# A minibinder against a bacterial cation transport regulator

Target sequence: MPYASISELPDAVRDHVPKHAQEIYKEAFNSAWNEYADKDARRGDESREEAAHKVAWAAVKKQYRKGADGDWHAQSPSRKVRTAGRAP

Starting binder: HKLSRAERMRLIMRAFAPDIRSLRRRAEERMKEDGSREARRELKRELKDEAKIFAYGYFDEGEDDADGEANREDMEEMIRFFDARIDRIVQ

A model of the two together, with the target as the first chain:
Amino acid sequence: MPYASISELPDAVRDHVPKHAQEIYKEAFNSAWNEYADKDARRGDESREEAAHKVAWAAVKKQYRKGADGDWHAQSPSRKVRTAGRAP
Amino acid sequence: HKLSRAERMRLIMRAFAPDIRSLRRRAEERMKEDGSREARRELKRELKDEAKIFAYGYFDEGEDDADGEANREDMEEMIRFFDARIDRIVQ
């Protein structure tokens, strides 16, 4: 089902993903969900919901990665304000 | 060089330890609210469906080569690990 706000996202997403990434997730999920409506016959074994979740995560991963610490961290090709205490 | 399957699964489970703790806490609160056998069966199903979302987010989309098959095997192992843990949490 499409999500009206990030507060409706599954706890798996809401608990561990920064709010900006949750917005990306929601928008990509809803877009994929609508796209898959034209394939209601769904001849593949993948459900409409499962496919939409995978698309949503792919969109999030363009900007975020799950770290070994269990948190999702922003990933930017031009971010360079890491001079304070984050360098080796 | 490549990590073994056991090493990859250990890293995955460490990364998702906070997620499992949150899931356990929610499950325990739900069971306090309604601990009936029917409610527990539904809760178990809901939690297992939610846990698949973790797996979908961790692994990249499958490829048609040997690397893609290995990712799918690891994803299925991860899901089995979560399913077993959820079975113990929601008895």

Every structure and binding outcome described here was computed, not measured.

## Step 1: A15E and D60F

Binder Ala15, in helix 1, grazed the target around Lys66, while loop residue Asp60 formed a salt bridge with target Lys61. Editing them to glutamate and phenylalanine underperformed in silico. Glu15 paired with target Lys66 and Phe60 met target Lys54, but the binder shifted and its Ile53 left target Trp57, perhaps outweighing those gains.

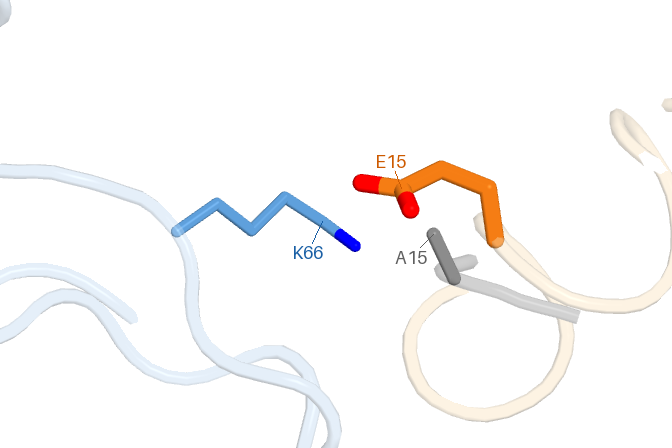
A15E beside target Lys66, with the old binder overlaid on the new pose (old side chain gray, new orange, target blue). In every panel, a dashed line is a polar contact in that particular model; the text goes by what most predictions agree on, which may be fewer bonds.

## Step 2: D19T and I53R

In helix 1, Asp19 hydrogen-bonded to target His16 and paired with target Lys66; in helix 2, Ile53 nestled against target Pro10, Ala12, His53 and Trp57. Threonine and arginine here were predicted to diminish binding sharply. The binder could not be placed reliably, plausibly because a salt bridge was removed and a charge entered a largely nonpolar patch.

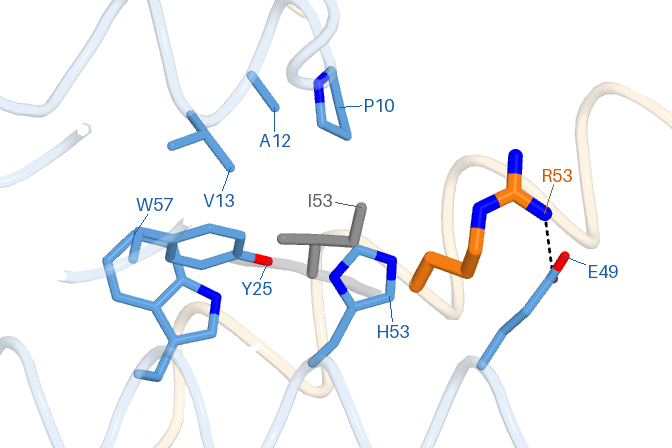
I53R among target Pro10, Ala12, His53 and Trp57.

## Step 3: A15Y and Y56E

Lightly engaged Ala15 became tyrosine, and Tyr56, which lay against target Glu50, His53 and Lys54, became glutamate. The model judged this variant far less likely to bind and found no dependable arrangement. Swapping a ring for an acid beside target Glu50 could explain that, as could crowding by the new Tyr15.

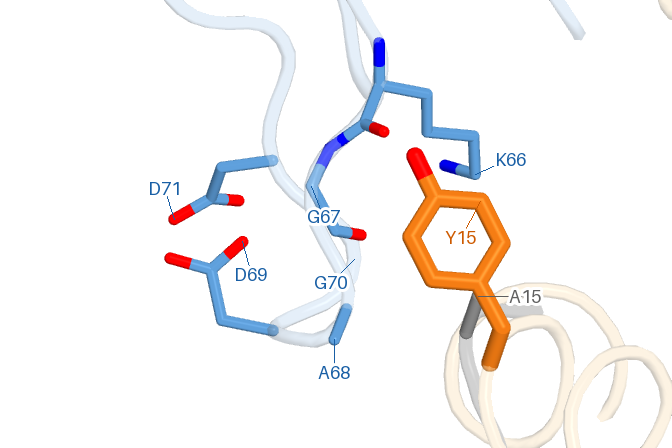
A15Y near target Lys66 to Asp71, with the variant overlaid on the earlier pose.

## Step 4: F16V and D60N

Phe16, resting against target Lys66, was shortened to valine, and Asp60, the partner of target Lys61, was neutralized. Predicted binding was essentially unchanged, and the parent sequence stayed. Val16 lost contact, while Asn60 hydrogen-bonded to target Lys61. The binder shifted, and new contacts apparently offset the lost ones.

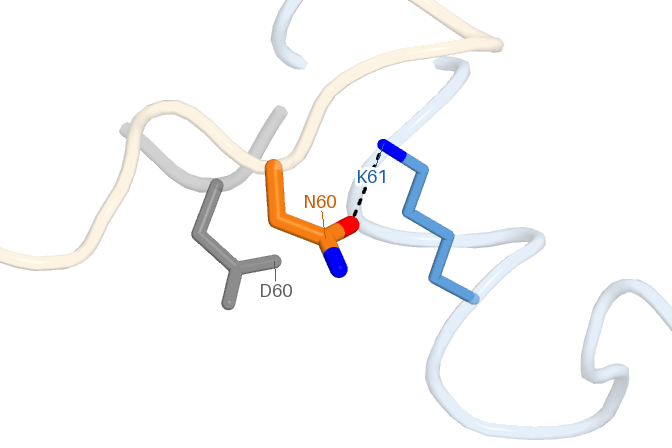
D60N beside target Lys61.

## Step 5: S22L and R26V

These edits made helix 1 greasier where Ser22 skimmed target Asp15 and His16 and Arg26 formed salt bridges with target Asp11 and Asp15. The modelled interface deteriorated. Neither new side chain held a contact, suggesting that this acidic surface preferred a long, positive partner.

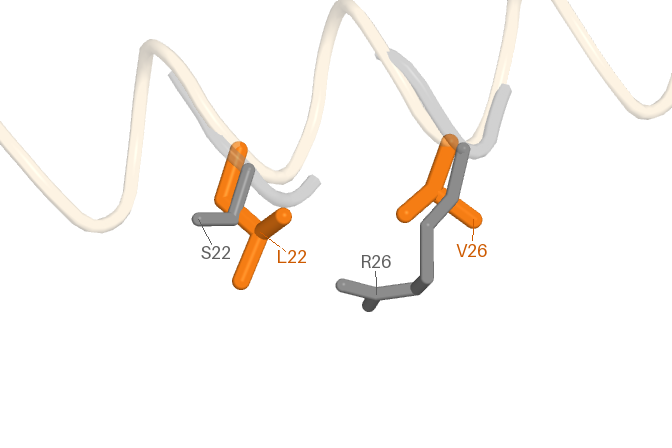
R26V and S22L, with the old binder overlaid on the new pose and no target residue near enough to draw.

## Step 6: K2H and F54W

Lys2, which had no lasting target contact, became histidine, and helix 2's Phe54, against target Ala12, became tryptophan. The pair outperformed by a wide margin in silico and entered the parent sequence. Trp54 still covered target Ala12 and also hydrogen-bonded to its backbone, which phenylalanine's ring cannot do. Binder Pro18 and Ser22 settled against target Gly70 and Asp15, respectively. His2 stayed uninvolved, making tryptophan the likelier contributor, though it was not tested alone.

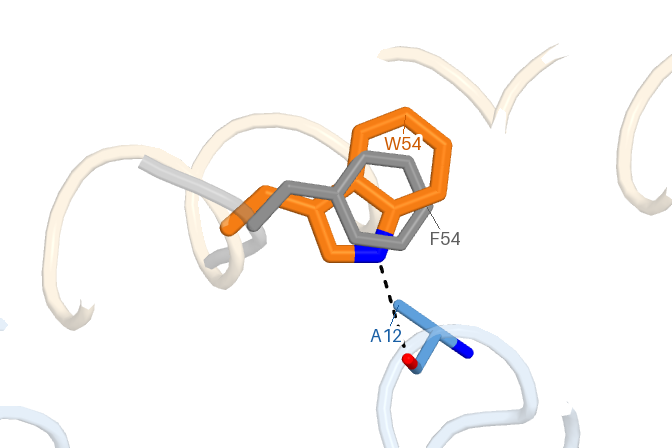
F54W beside target Ala12.

## Step 7: E50K and Y56V

Binder Glu50 touched target Ala12 and sat near the like-charged target Asp11; Tyr56 still spanned target Glu50, His53 and Lys54. Lysine and valine in their places were expected to hurt badly. Lys50 made a salt bridge with target Asp11, but Val56 reached only target Glu50, and the lost aromatic coverage may have dominated.

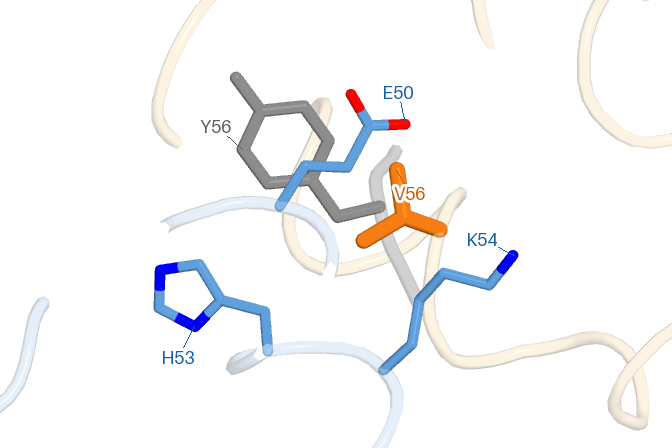
Y56V with target Glu50, His53 and Lys54.

## Step 8: I53L and E61Y

Ile53, against target Pro10, His53 and Trp57, became leucine; loop residue Glu61, just reaching target Lys54, became tyrosine. The modelled interface deteriorated markedly. Tyr61 leaned on that lysine. Leu53 kept a backbone hydrogen bond to target Trp57 but no longer packed against it, and binder Trp54 lost its hydrogen bond as the pose moved. Side-chain shape may therefore matter at 53.

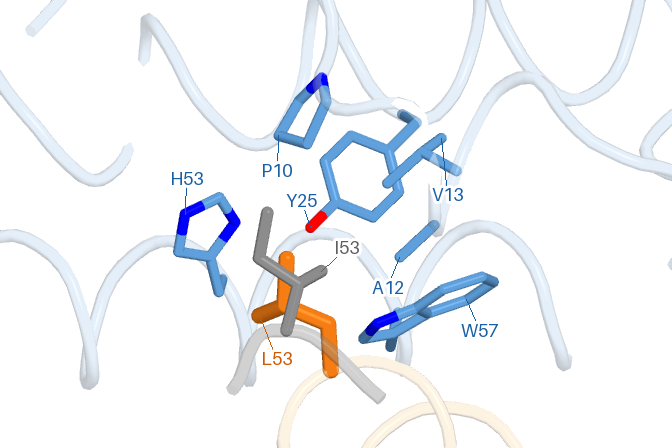
I53L among target Pro10, Ala12, His53 and Trp57.

## Step 9: I53T and G57D

Here Ile53 gave up its nonpolar contacts' carbon-rich side chain for threonine, and Gly57, whose backbone hydrogen-bonded to target Lys61, became aspartate. Binding was far less likely by the model, which offered no trustworthy placement. Threonine probably filled the patch by target Trp57 poorly, and aspartate may have crowded a close approach.

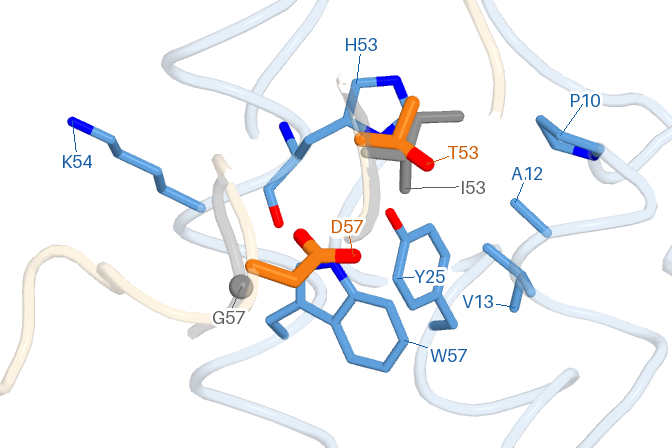
I53T and G57D near target His53, Lys54 and Trp57, with the variant overlaid on the earlier pose.

## Step 10: F16W and D19L

Phe16 and Asp19 both engaged target Lys66, and Asp19 also touched target His16. Tryptophan and leucine were predicted to diminish binding greatly. In the shifted complex, Trp16 found no stable partner, Leu19 moved to target Ala12, and binder Pro18 and Ser22 lost contacts. Removing the salt bridge may have loosened helix 1.

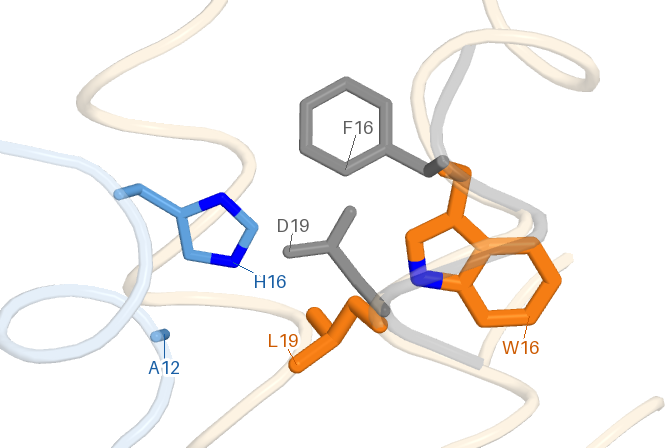
D19L and F16W near target Ala12 and His16, with the old binder overlaid on the new pose.

## Step 11: D19F and W54F

Phenylalanine replaced both Asp19, the partner of target Lys66, and Trp54, bonded to the backbone of target Ala12. The variant underperformed heavily in silico. Both rings touched target Ala12, but neither could supply the original polar interaction, a likely reason.

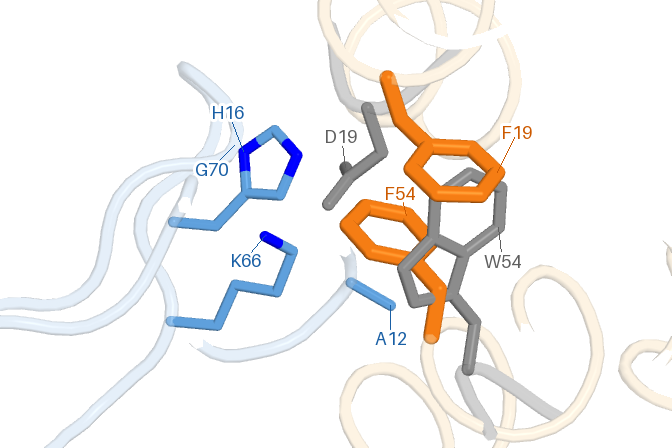
D19F and W54F with target Ala12, His16, Lys66 and Gly70.

## Step 12: P18H and E50F

Pro18 sat against the target's Asp69–Gly70 loop, and binder Glu50 against target Ala12. Changing them to histidine and phenylalanine was expected to hurt. Phe50 covered target Asp11 and Ala12, but His18 only brushed the loop and binder Phe16 and Ser22 lost contacts, hinting that compact proline seated helix 1 better.

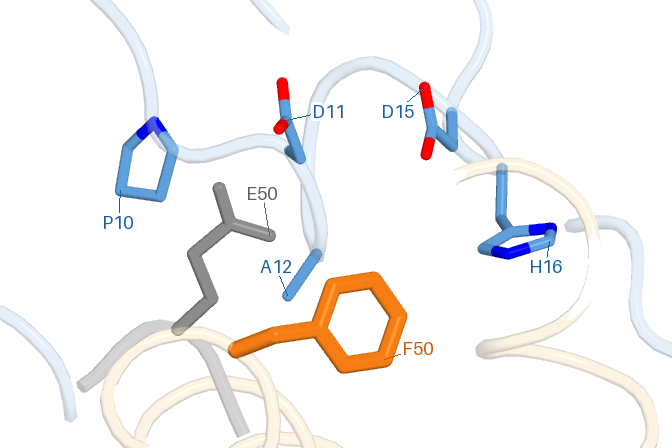
E50F near target Pro10, Asp11 and Ala12.

## Step 13: P18M and L23F

Methionine replaced Pro18 at that same target loop, and phenylalanine replaced Leu23, which grazed target Asp15. The model made binding much less likely. Neither newcomer engaged the target, the pose changed, and binder Asp19 lost its salt bridge, again consistent with a poorly seated helix 1.

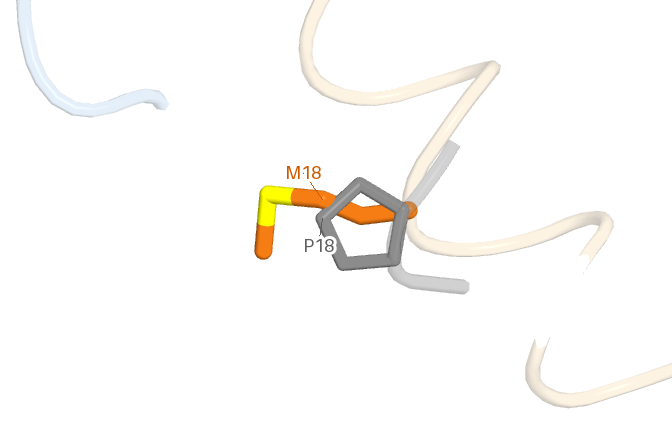
P18M, with the old binder overlaid on the new pose and no target residue near enough to draw.

## Step 14: Y56S and E61Q

Tyr56, lying along the target's Glu50–Lys54 helical stretch, became serine, and Glu61, marginally touching target Lys54, became glutamine. A steep drop in binding was predicted, with no reliable docking arrangement. Once more, losing the ring at 56 was a plausible cause.

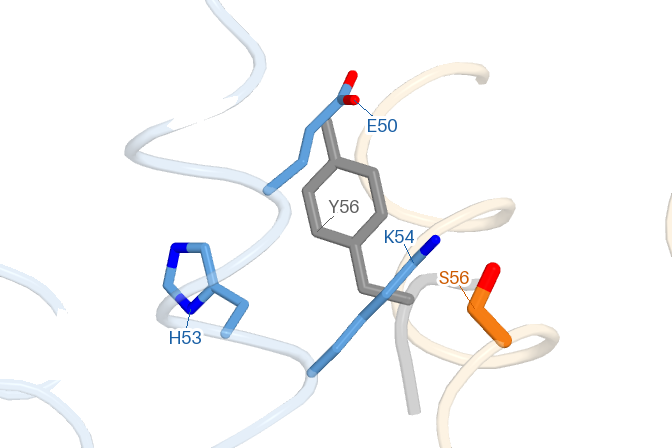
Y56S with target Glu50, His53 and Lys54.

## Step 15: L23V and E61Y

Both edits involved peripheral residues, Leu23 near target Asp15 and Glu61 near target Lys54. The variant underperformed in silico. Neither Val23 nor Tyr61 maintained contact, and binder Ser22 slipped off target Asp15, but these small differences did not clearly explain the result.

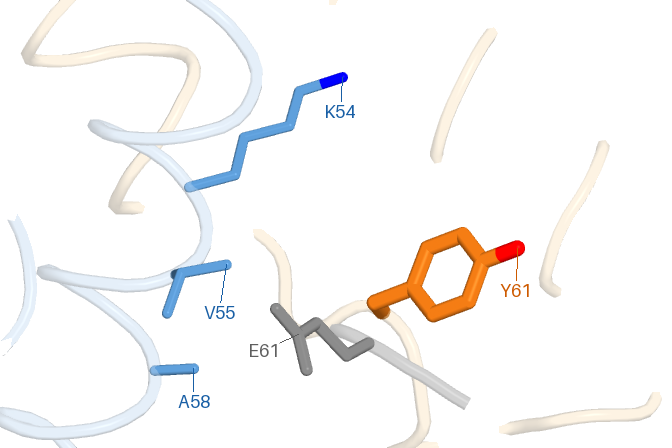
E61Y near target Lys54, Val55 and Ala58.

## Step 16: A15E and Y56W

Ala15, which skimmed target Lys66, became glutamate, and Tyr56, against target Glu50, His53 and Lys54, became tryptophan. The modelled interface improved, and both edits joined the parent sequence. Glu15 touched target Pro88, while Trp56 covered target Glu49, Glu50 and His53. The broader ring may have suited this helical face, although the edits' contributions could not be separated.

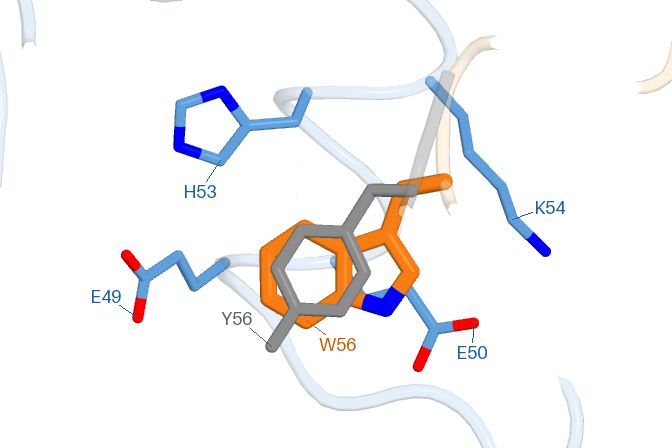
Y56W with target Glu49, Glu50, His53 and Lys54.

## Step 17: D19F and D60G

Asp19 still engaged target His16 and Lys66, whereas Asp60 now only grazed target Arg82. Phenylalanine and glycine were expected to hurt considerably. Phe19 went to target Ala12, Gly60 scarcely reached target Lys61, and binder Phe16 and Pro18 disengaged as the pose shifted. This pointed again to Asp19 as an anchor.

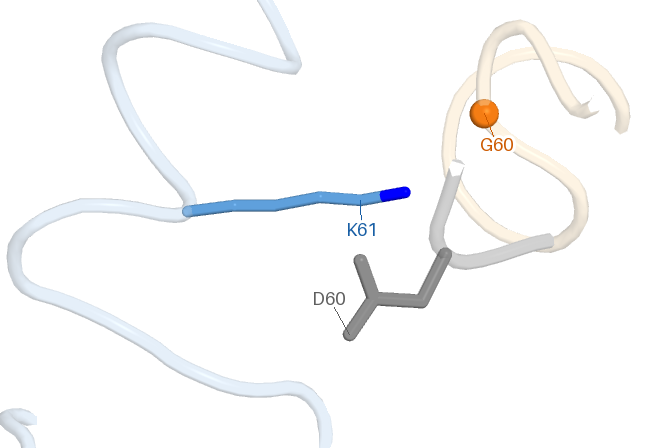
D60G near target Lys61, with the old binder overlaid on the new pose.

## Step 18: S22T and E50K

Ser22, which touched target Asp15 and hydrogen-bonded to target His16, became threonine; binder Glu50, bonded to the backbone of target Ala12, became lysine. The pair was predicted to diminish binding. Thr22 made only glancing contact. Lys50 paired with target Asp11 while binder Arg26 lost that partner, so one salt bridge seemingly just displaced another.

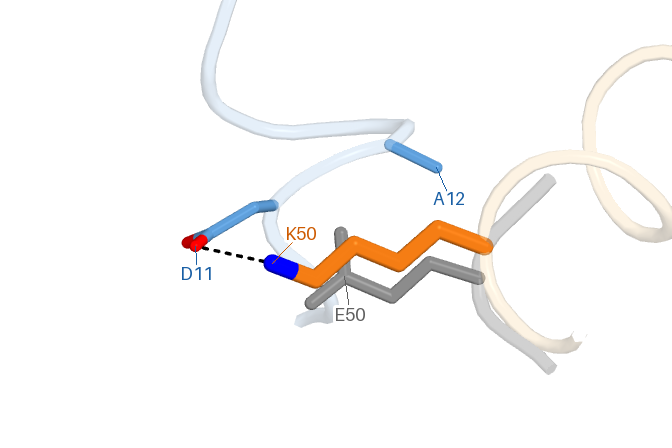
E50K beside target Asp11 and Ala12.

## What the predictions favor

The best design came from step 16 and carried K2H, A15E, F54W and Y56W. It far outperformed the starting binder in silico, with a confidently predicted interface.

Final binder: HHLSRAERMRLIMREFAPDIRSLRRRAEERMKEDGSREARRELKRELKDEAKIWAWGYFDEGEDDADGEANREDMEEMIRFFDARIDRIVQ

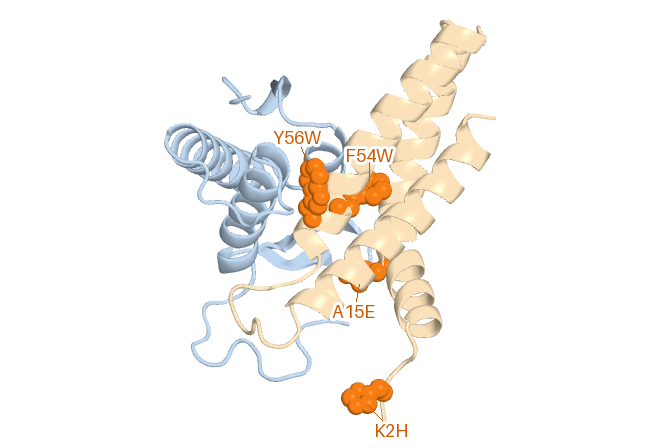
The final complex, with the target pale blue, the binder pale orange and side chains changed from the start as orange spheres.

Since edits came in pairs, individual preferences remained inferences. On helix 2, the predictions favored isoleucine at 53 against target Pro10, His53 and Trp57, a hydrogen-bonding tryptophan at 54 over target Ala12, and a large aromatic at 56 along target Glu50 and His53. Gly57 contributed a backbone bond to target Lys61.

On helix 1, they favored compact Pro18 at the target's Asp69–Gly70 loop, acidic Asp19 for target Lys66, small polar Ser22 by target His16, and positive Arg26 for target Asp11 and Asp15.

The models argued against losing the acid at 19, shrinking the ring at 56, or replacing Ile53, even with leucine. Variants that removed the apparent charge clash between binder Glu50 and target Asp11 also fared worse, so a new salt bridge was no guarantee of better predicted binding.